# Fitting a minibinder to a SnoaL-like protein

This site on a bacterial SnoaL-like domain-containing protein mixed greasy side chains with tyrosine hydroxyls, amides and charges. A binder had to cover the nonpolar surface without leaving polar groups cut off from both water and bonding partners.

Target sequence: MSIDTAEITAYLDRYARSLSDFDAEAAAGLWSIPGMIVDETFSGVLDSREAMAQGLEQSYPVYRKLGLASVGYDLLGEDHLTEGLVMVRVRWDFFDADGARLTDSIAHYLLRREDEGLRATVCVQTDDVEKLQALAAEKGVDLFAQEE

Starting 65-residue minibinder: SKENVFIALSPEPLPMKVFHKKDQYKLFFNFSTLKVDIFKNGELVAEVDDFEDGVEKVLEIIKSQ

The two are predicted to dock like this:
């Protein structure tokens, strides 16, 4: 039967929790292998959950320095392709320890029903470059406050 | 002096994206080498040991411009 919204939000809850807890193994477990991350100019293949978890784990010290403490999301849309495949559009929201919003990002996920539950097979990163460049002008000064 | 650099947050920072003015740097975790490859606007410009070194390398590149 078709993947329903409750299954989708349970998946997204687990993904948000994995990042909030800096749990790289939990995050990598939410992916199919092979998986793919794409944007307009890049395609990256995820061919090992172990290697993916290592890459995610390496990113967490950077995210901690940026003040990341928790992650939420908003499910913006669902496009059901088959009973076991749904493309979802998600806005991720990133918060500091005080609950203030640091930024957001938008991505699309092709979720597939597998024996273990839903897993992402493709992520398309669709953030507006102009928005990100404006954020860089506004926020970049604060991110590197330690200067010689 | 301080550089206007923004690091985009994502559940999959693979790549990690760093913005400076009109330039986009992508710090890609290479599954074969387990190191980080740095692309500036799509061109490979460096390889470093981890993402923290990657951010510092981007800052070095920016300062050299």
């Amino acid at each position: 039967m078709s993947i329903d919204t409750a299954e989708i939000t349970a998946y997204l809850d687990r993904y948000a929790r994995s990042l909030s807890d800096f749990d790289a193994e939990a995050a990598a477990g939410l992916w199919s292998i092979p998986g793919m991350i794409v944007d307009e100019t890049f395609s990256g293949v995820l061919d090992s959950r172990e290697a993916m978890a290592q890459g995610l784990e390496q990113s967490y010290p950077v995210y901690r320095k940026l003040g990341l403490a928790s992650v939420g999301y908003d499910l913006l849309g669902e496009d059901h392709l088959t009973e076991g495949l749904v493309m979802v559009r998600v806005r991720w929201d990133f918060f500091d320890a005080d609950g203030a919003r640091l930024t957001d990002s938008i991505a699309h996920y092709l979720l597939r029903r597998e024996d273990e539950g839903l897993r992402a097979t493709v992520c398309v990163q669709t953030d507006d470059v102009e928005k990100l460049q404006a954020l860089a002008a506004e926020k970049g000064v604060d991110l590197f406050a330690q200067e010689e | 002096s301080k550089e206007n650099v923004f690091i985009a947050l994502s559940p999959e920072p693979l790549p990690m994206k760093v913005f400076h003015k009109k330039d986009q740097y992508k710090l890609f975790f290479n599954f074969s080498t387990l190191k980080v490859d740095i692309f500036k606007n799509g061109e490979l410009v460096a390889e470093v040991d981890d993402f923290e070194d990657g951010v510092e390398k981007v800052l070095e590149i920016i300062k050299s411009q």

All complexes were modelled, and all binding outcomes were predicted from them rather than measured. Each step was made from, and compared with, the best design so far, called the reference. Below, binder residues are named by position, while labels such as Y63 always denote the target.

## The binder's loop and flanking strands

Step 1 changed K to Q at position 2, at the interface's edge, and L to N at position 9, where leucine lay against Y63, F94, L102 and T103. Predicted affinity was far lower. Asparagine kept only Y63 and F94, suggesting that an amide suited this greasy pocket poorly.

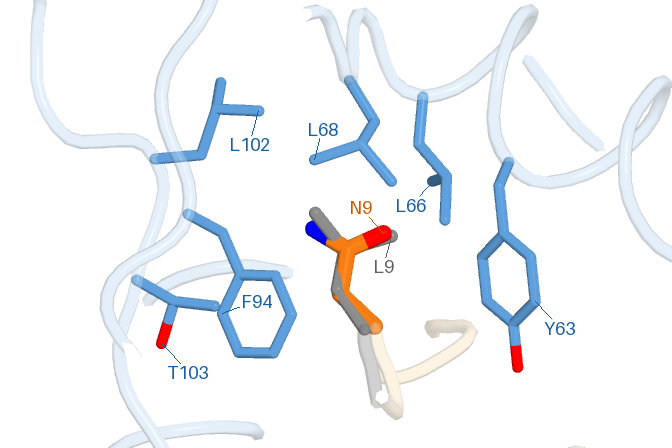
L to N at position 9 (old side chain gray, new orange), with target residues including Y63, F94 and L102 in blue. Here and below, any dashes link polar atoms that lie close in one sampled model; a bond that most other predictions lack is treated as absent in the text.

Step 2 combined E to R at position 12 with P to Q at position 15. Glutamate had hydrogen-bonded to Y15 and Y109, and proline had touched F42. The pair gave much lower predicted affinity. Both new residues reached Q125, but arginine made neither tyrosine bond, probably because those hydroxyls needed an acceptor.

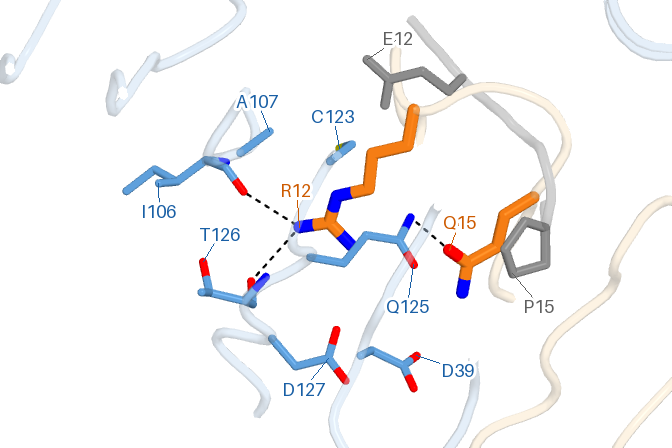
E to R at position 12 and P to Q at position 15, near C123 and Q125.

Step 3 changed F to S at position 6, I to W at position 7 and F to Y at position 28. The originals had touched L135 and A136, L66, and F42, respectively. Predicted affinity fell sharply. Tryptophan added V62 and tyrosine bonded to D39, but serine lost L135, possibly outweighing those gains.

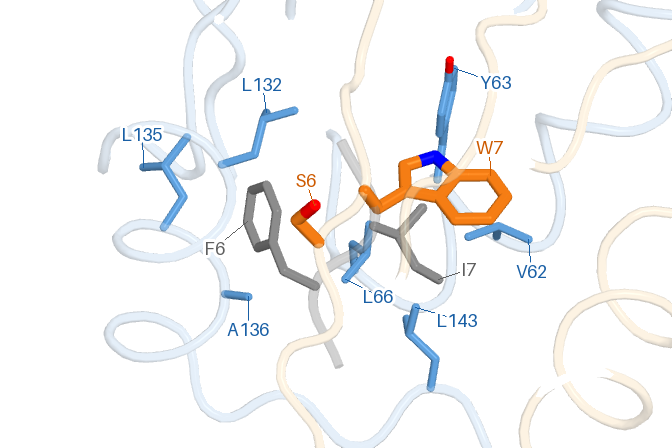
I to W at position 7 and F to S at position 6, near L66 and L135.

Step 4 tried L to F at position 9, in the F94 pocket, and F to Y at position 31, which had covered L46, S48, A51 and M52. Predicted affinity was lower. Phenylalanine added L66 and L68 but lost a backbone bond to S105, while tyrosine lost S48 and M52. Either might have been too bulky.

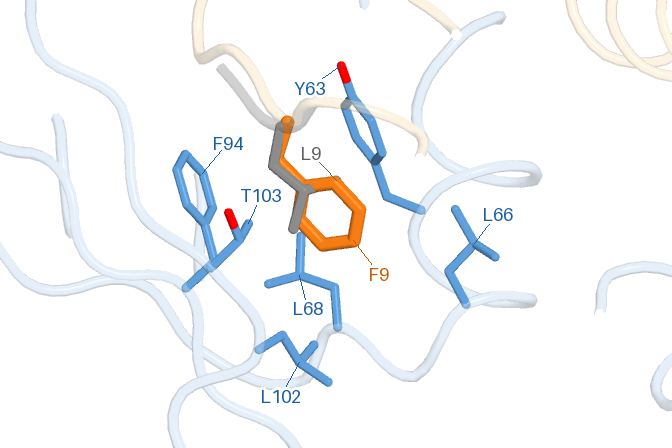
L to F at position 9, among Y63, L66 and F94.

Step 5 paired F to S at position 6, beside L135 and A136, with K to R at position 22, where a backbone hydrogen bond had reached Q133. The result was far lower predicted affinity. Serine only grazed A137 and arginine held no lasting contact, so lost nonpolar cover was a plausible cause.

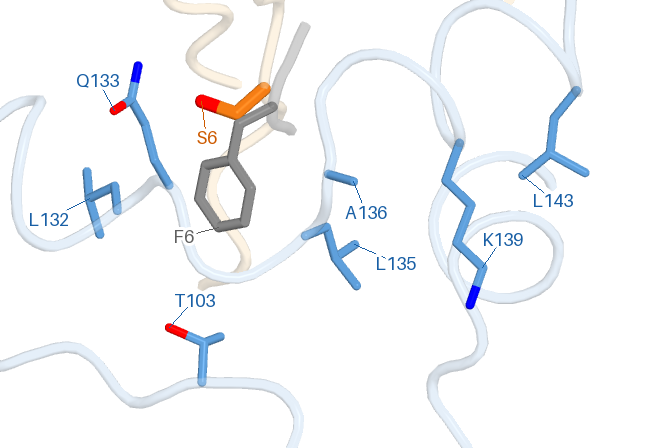
F to S at position 6, near L135 and A136.

Step 6 made E to D at position 12, the partner of Y15 and Y109, and V to I at position 45, off the interface. Predicted affinity was about the same, and the reference stayed. Aspartate bonded to both tyrosines and Q125, suggesting that the carboxylate mattered more than side-chain length.

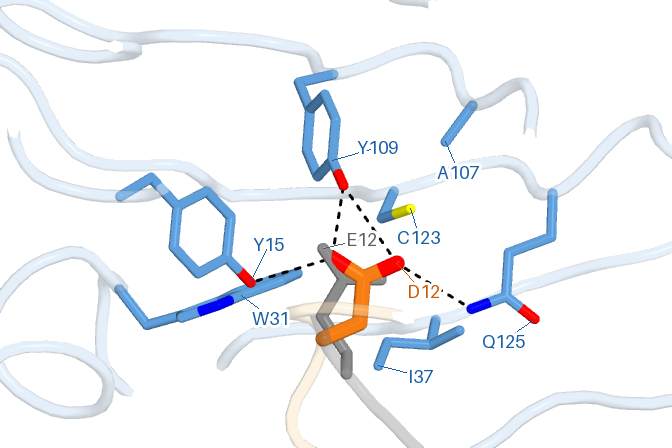
E to D at position 12, with Y15, Y109 and Q125.

Step 7 changed N to G at position 4, which had skimmed the surface around A137, and F to R at position 6, against L135 and A136. Predicted affinity hardly moved, and neither replacement was kept. Arginine bonded to the Q133 backbone and formed a salt bridge with E138, perhaps compensating for the missing ring as serine could not.

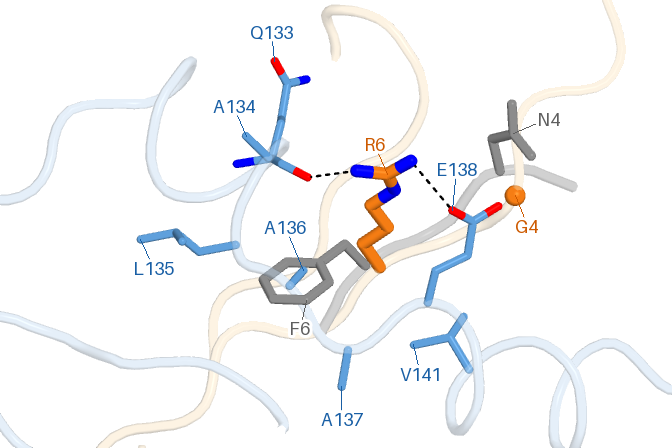
F to R at position 6 and N to G at position 4, near Q133 and E138.

## The binder's sheet and helix

Step 8 joined F to M at position 28, on F42, with E to L at position 52, which had touched P61 and paired with K65. Predicted affinity dropped steeply. Methionine still met F42, and leucine gained V62 and F144, but that packing may not have repaid the lost salt bridge.

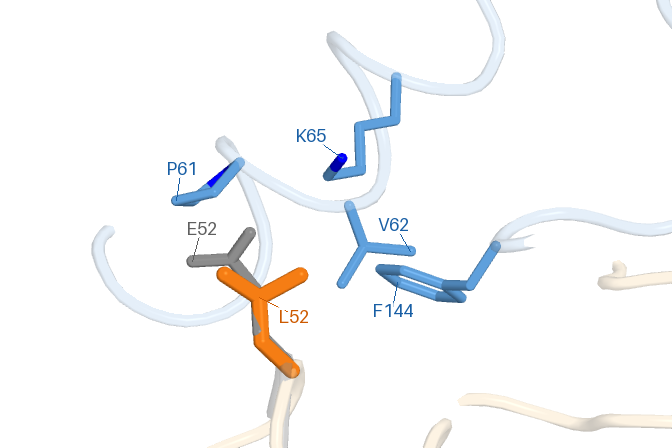
E to L at position 52, near P61, K65 and F144.

Step 9 changed F to M at position 31, over L46, S48, A51 and M52, and K to R at position 63, which had lacked a stable partner. Predicted affinity was higher, and both replacements entered the reference. Methionine kept all but S48, while arginine only brushed E148. A flexible nonpolar chain may have fitted this patch better, though neither replacement was tested alone.

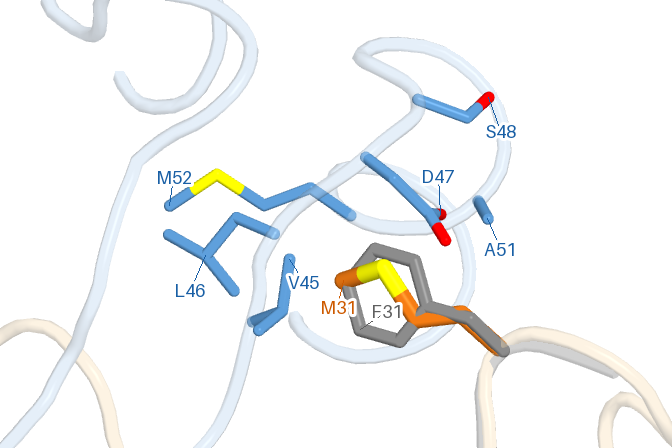
F to M at position 31, beside L46, A51 and M52.

Step 10 made F to W at position 19 and F to A at position 51. The first ring had met V129, L132 and Q133, the second G55, Q58 and S59. This lowered predicted affinity. Tryptophan lost Q133 and alanine retained only Q58, so reduced packing was the likely cost.

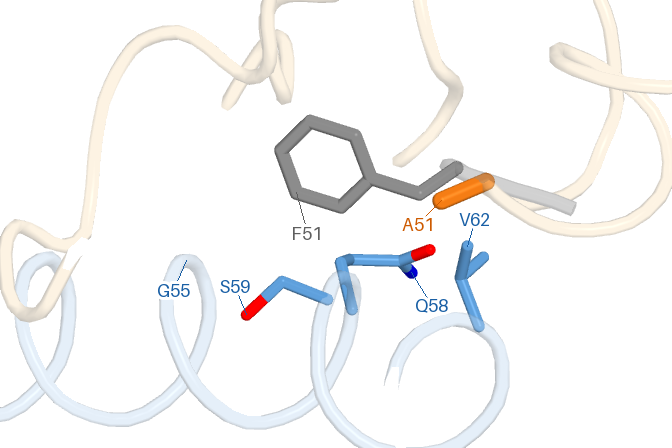
F to A at position 51, near G55, Q58 and S59.

Step 11 combined E to D at position 12, by the tyrosines, L to A at position 14, on G55 and L56, and V to R at position 55, on V62 and F144. Predicted affinity came out lower. Aspartate kept the tyrosine bonds, alanine met I37 instead, and arginine approached the positive K65. Since aspartate had been tolerated earlier, lost packing or charge repulsion seemed likelier causes.

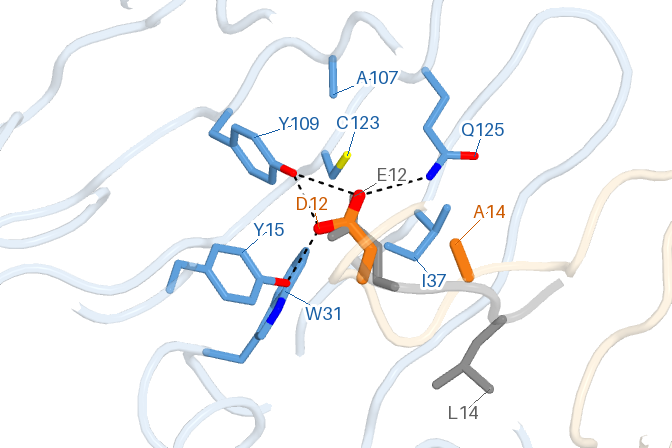
E to D at position 12 and L to A at position 14, near Y15, I37 and Y109.

Step 12 changed F to L at position 6, then against L132 and A136, and D to L at position 50, against Q58. Predicted affinity was much lower. The binder could not be placed reliably, leaving no contacts to explain why.

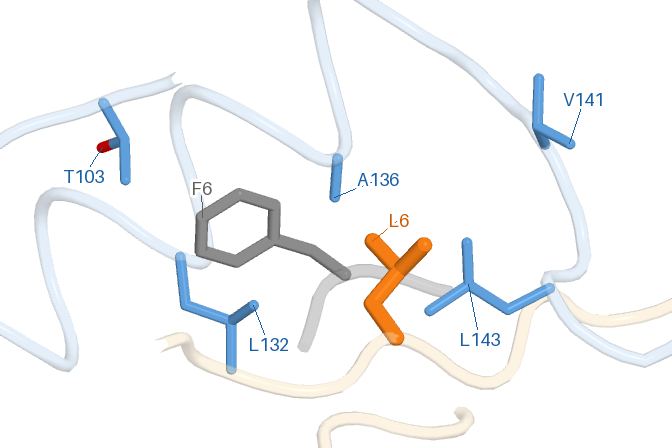
F to L at position 6, with L132 and A136.

Step 13 made K to H at position 17, D to G at position 49 and F to H at position 51. Lysine had bonded to D39 and Q125, aspartate had grazed Q58, and phenylalanine had covered G55, Q58 and S59. Lower predicted affinity followed. Position 17 lost its bonds, while position 51 kept its neighbours with a more polar ring; either change could have contributed.

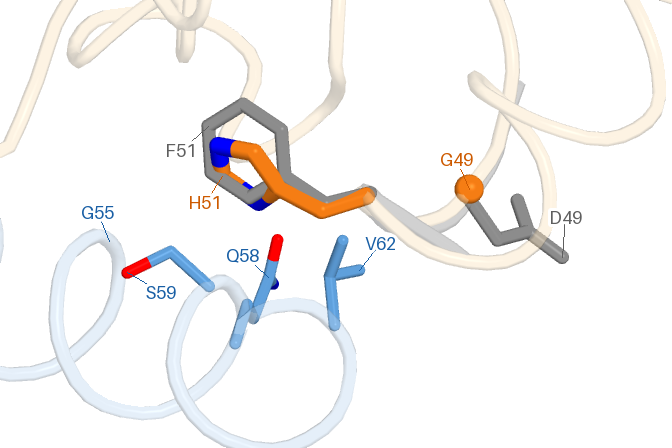
F to H at position 51 and D to G at position 49, near Q58 and S59.

## The loop's surroundings and the interface rim

Step 14 changed K to L at position 2, P to A at position 11 and M to I at position 16. Lysine had brushed Q146, proline had met Y15, L19 and W92, and methionine had touched S59 and V62. Predicted affinity rose, and all three were carried forward. Leucine found no regular partner, alanine kept Y15 and W92, and isoleucine kept both neighbours. Position 13 gained L56 and Y60, so the loop may have settled more comfortably.

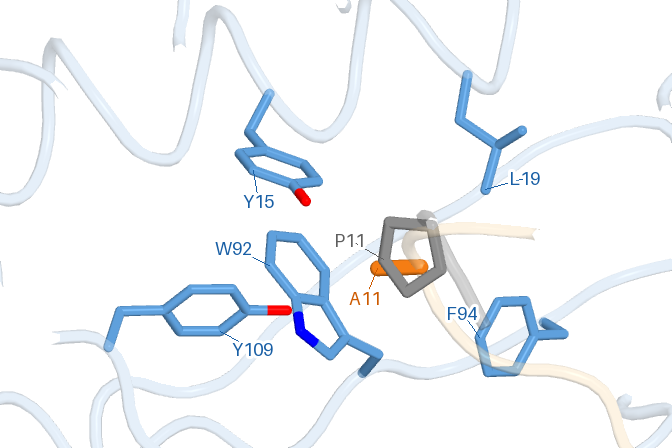
P to A at position 11, among Y15, L19 and W92.

Step 15 paired K to S at position 17, the partner of D39 and Q125, with E to K at position 56, which had no persistent contact. Predicted affinity was essentially unchanged, so the reference stood. Serine lost both bonds, while the new lysine formed a salt bridge with E147. Either one bridge offset the other, or neither mattered much.

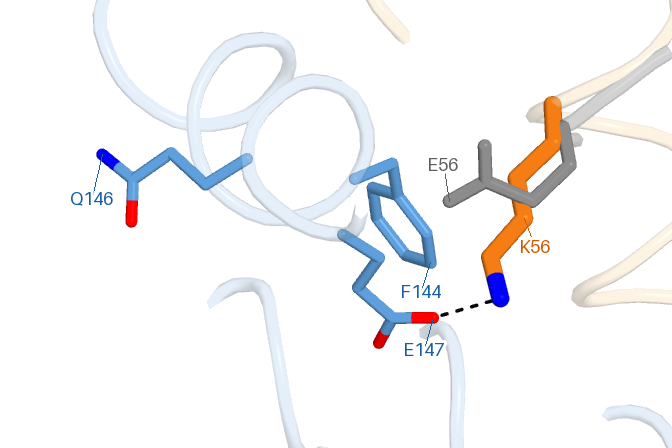
E to K at position 56, near F144 and E147.

Step 16 made L to R at position 14, on G55 and L56, E to S at position 56, still unpartnered, and R to A at position 63, by then paired with E148. Predicted affinity was far lower. Arginine merely skimmed I37 and Q125, serine grazed F144, and the E148 bridge vanished. Charge at position 14 may have disturbed the loop, since position 12 also lost its Y15 bond.

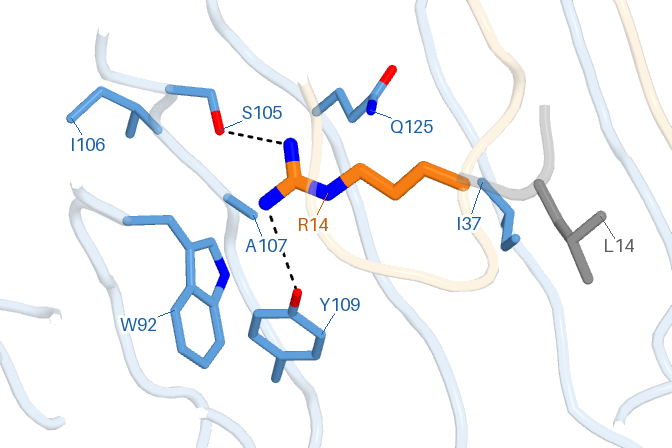
L to R at position 14, near I37 and Q125.

Step 17 combined F to R at position 6, on L132 and A136, with P to I at position 15, on F42. The design had higher predicted affinity and became the reference. Arginine bonded to the Q133 backbone, and isoleucine covered I37 as well as F42. The neutral result of step 7 hinted that isoleucine's packing helped, although the backgrounds differed.

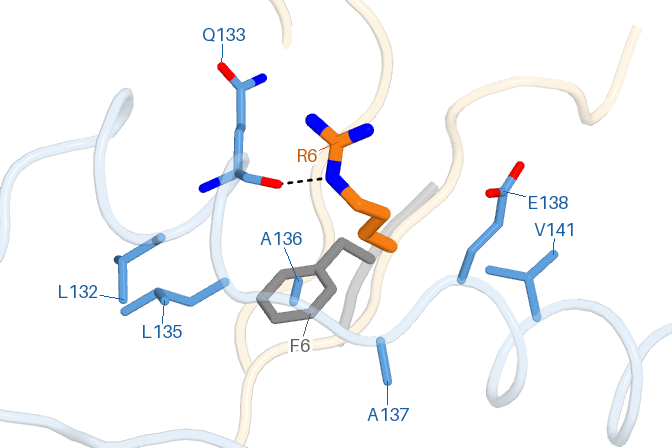
F to R at position 6, beside Q133 and A136.

## The binder's aromatic patch

Step 18 changed L to I at position 2, F to H at position 29 and F to D at position 51. Leucine had grazed V141 and A145, while the rings together had covered A51, Q54, G55, Q58 and S59. Predicted affinity fell far below the reference. Histidine kept only G55 and Q58, and the others held no lasting contact, suggesting that this target helix needed nonpolar cover.

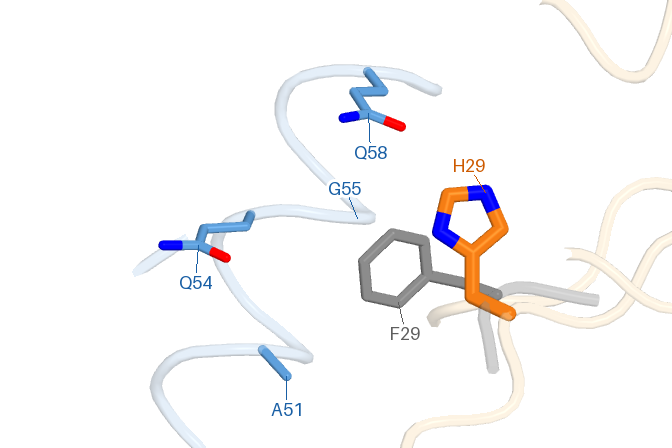
F to H at position 29, along A51, Q54, G55 and Q58.

Step 19 made I to Y at position 15, on I37 and F42; F to I at position 28, on F42, G44 and L46; and F to T at position 51, on Q58 and S59. Again, predicted affinity was much lower. Tyrosine turned to D39 and Q125, isoleucine kept only F42, and threonine scarcely reached Q58. The combined loss of packing probably outweighed tyrosine's new hydrogen bond.

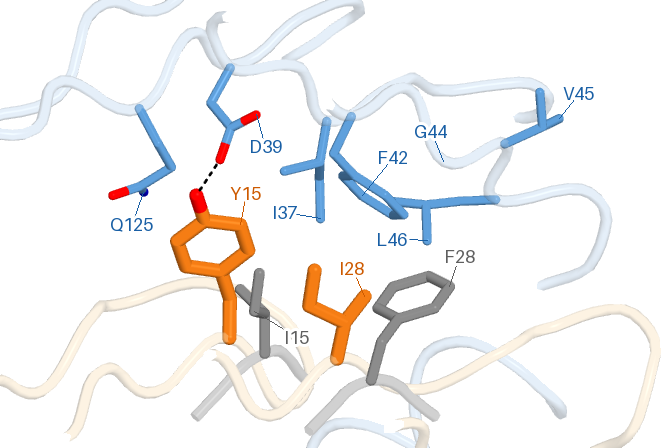
I to Y at position 15 and F to I at position 28, near I37, D39 and F42.

## The whole interface

The best design came from step 17, with a confidently modelled interface and far higher predicted affinity than the start. It carried the replacements from steps 9, 14 and 17.

Final sequence: SLENVRIALSAEPLIIKVFHKKDQYKLFFNMSTLKVDIFKNGELVAEVDDFEDGVEKVLEIIRSQ

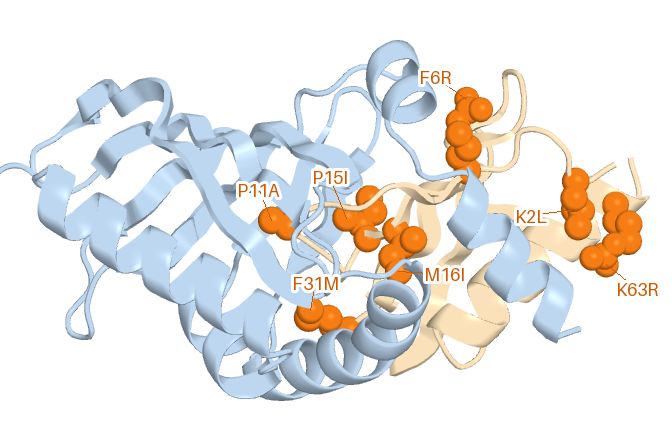
The final complex, with the target pale blue, the binder pale orange and side chains that differ from the start as orange spheres.

Because replacements came in groups, preferences at single positions remained inferences. The predictions favored a carboxylate at position 12, facing Y15 and Y109, within a largely nonpolar stretch: leucine at positions 9 and 14, alanine at 11, and isoleucine at 15 and 16. Around it, they favored phenylalanine at positions 28, 29 and 51, methionine at 31, and glutamate at 52 opposite K65. Position 6 accepted either phenylalanine or an arginine reaching Q133.

Designs fared worse in the predictions when they put polar groups into the loop's greasy contacts, reversed the charge at position 12, placed positive charge near K65, or traded the rings at positions 6, 28, 29 and 51 for smaller side chains.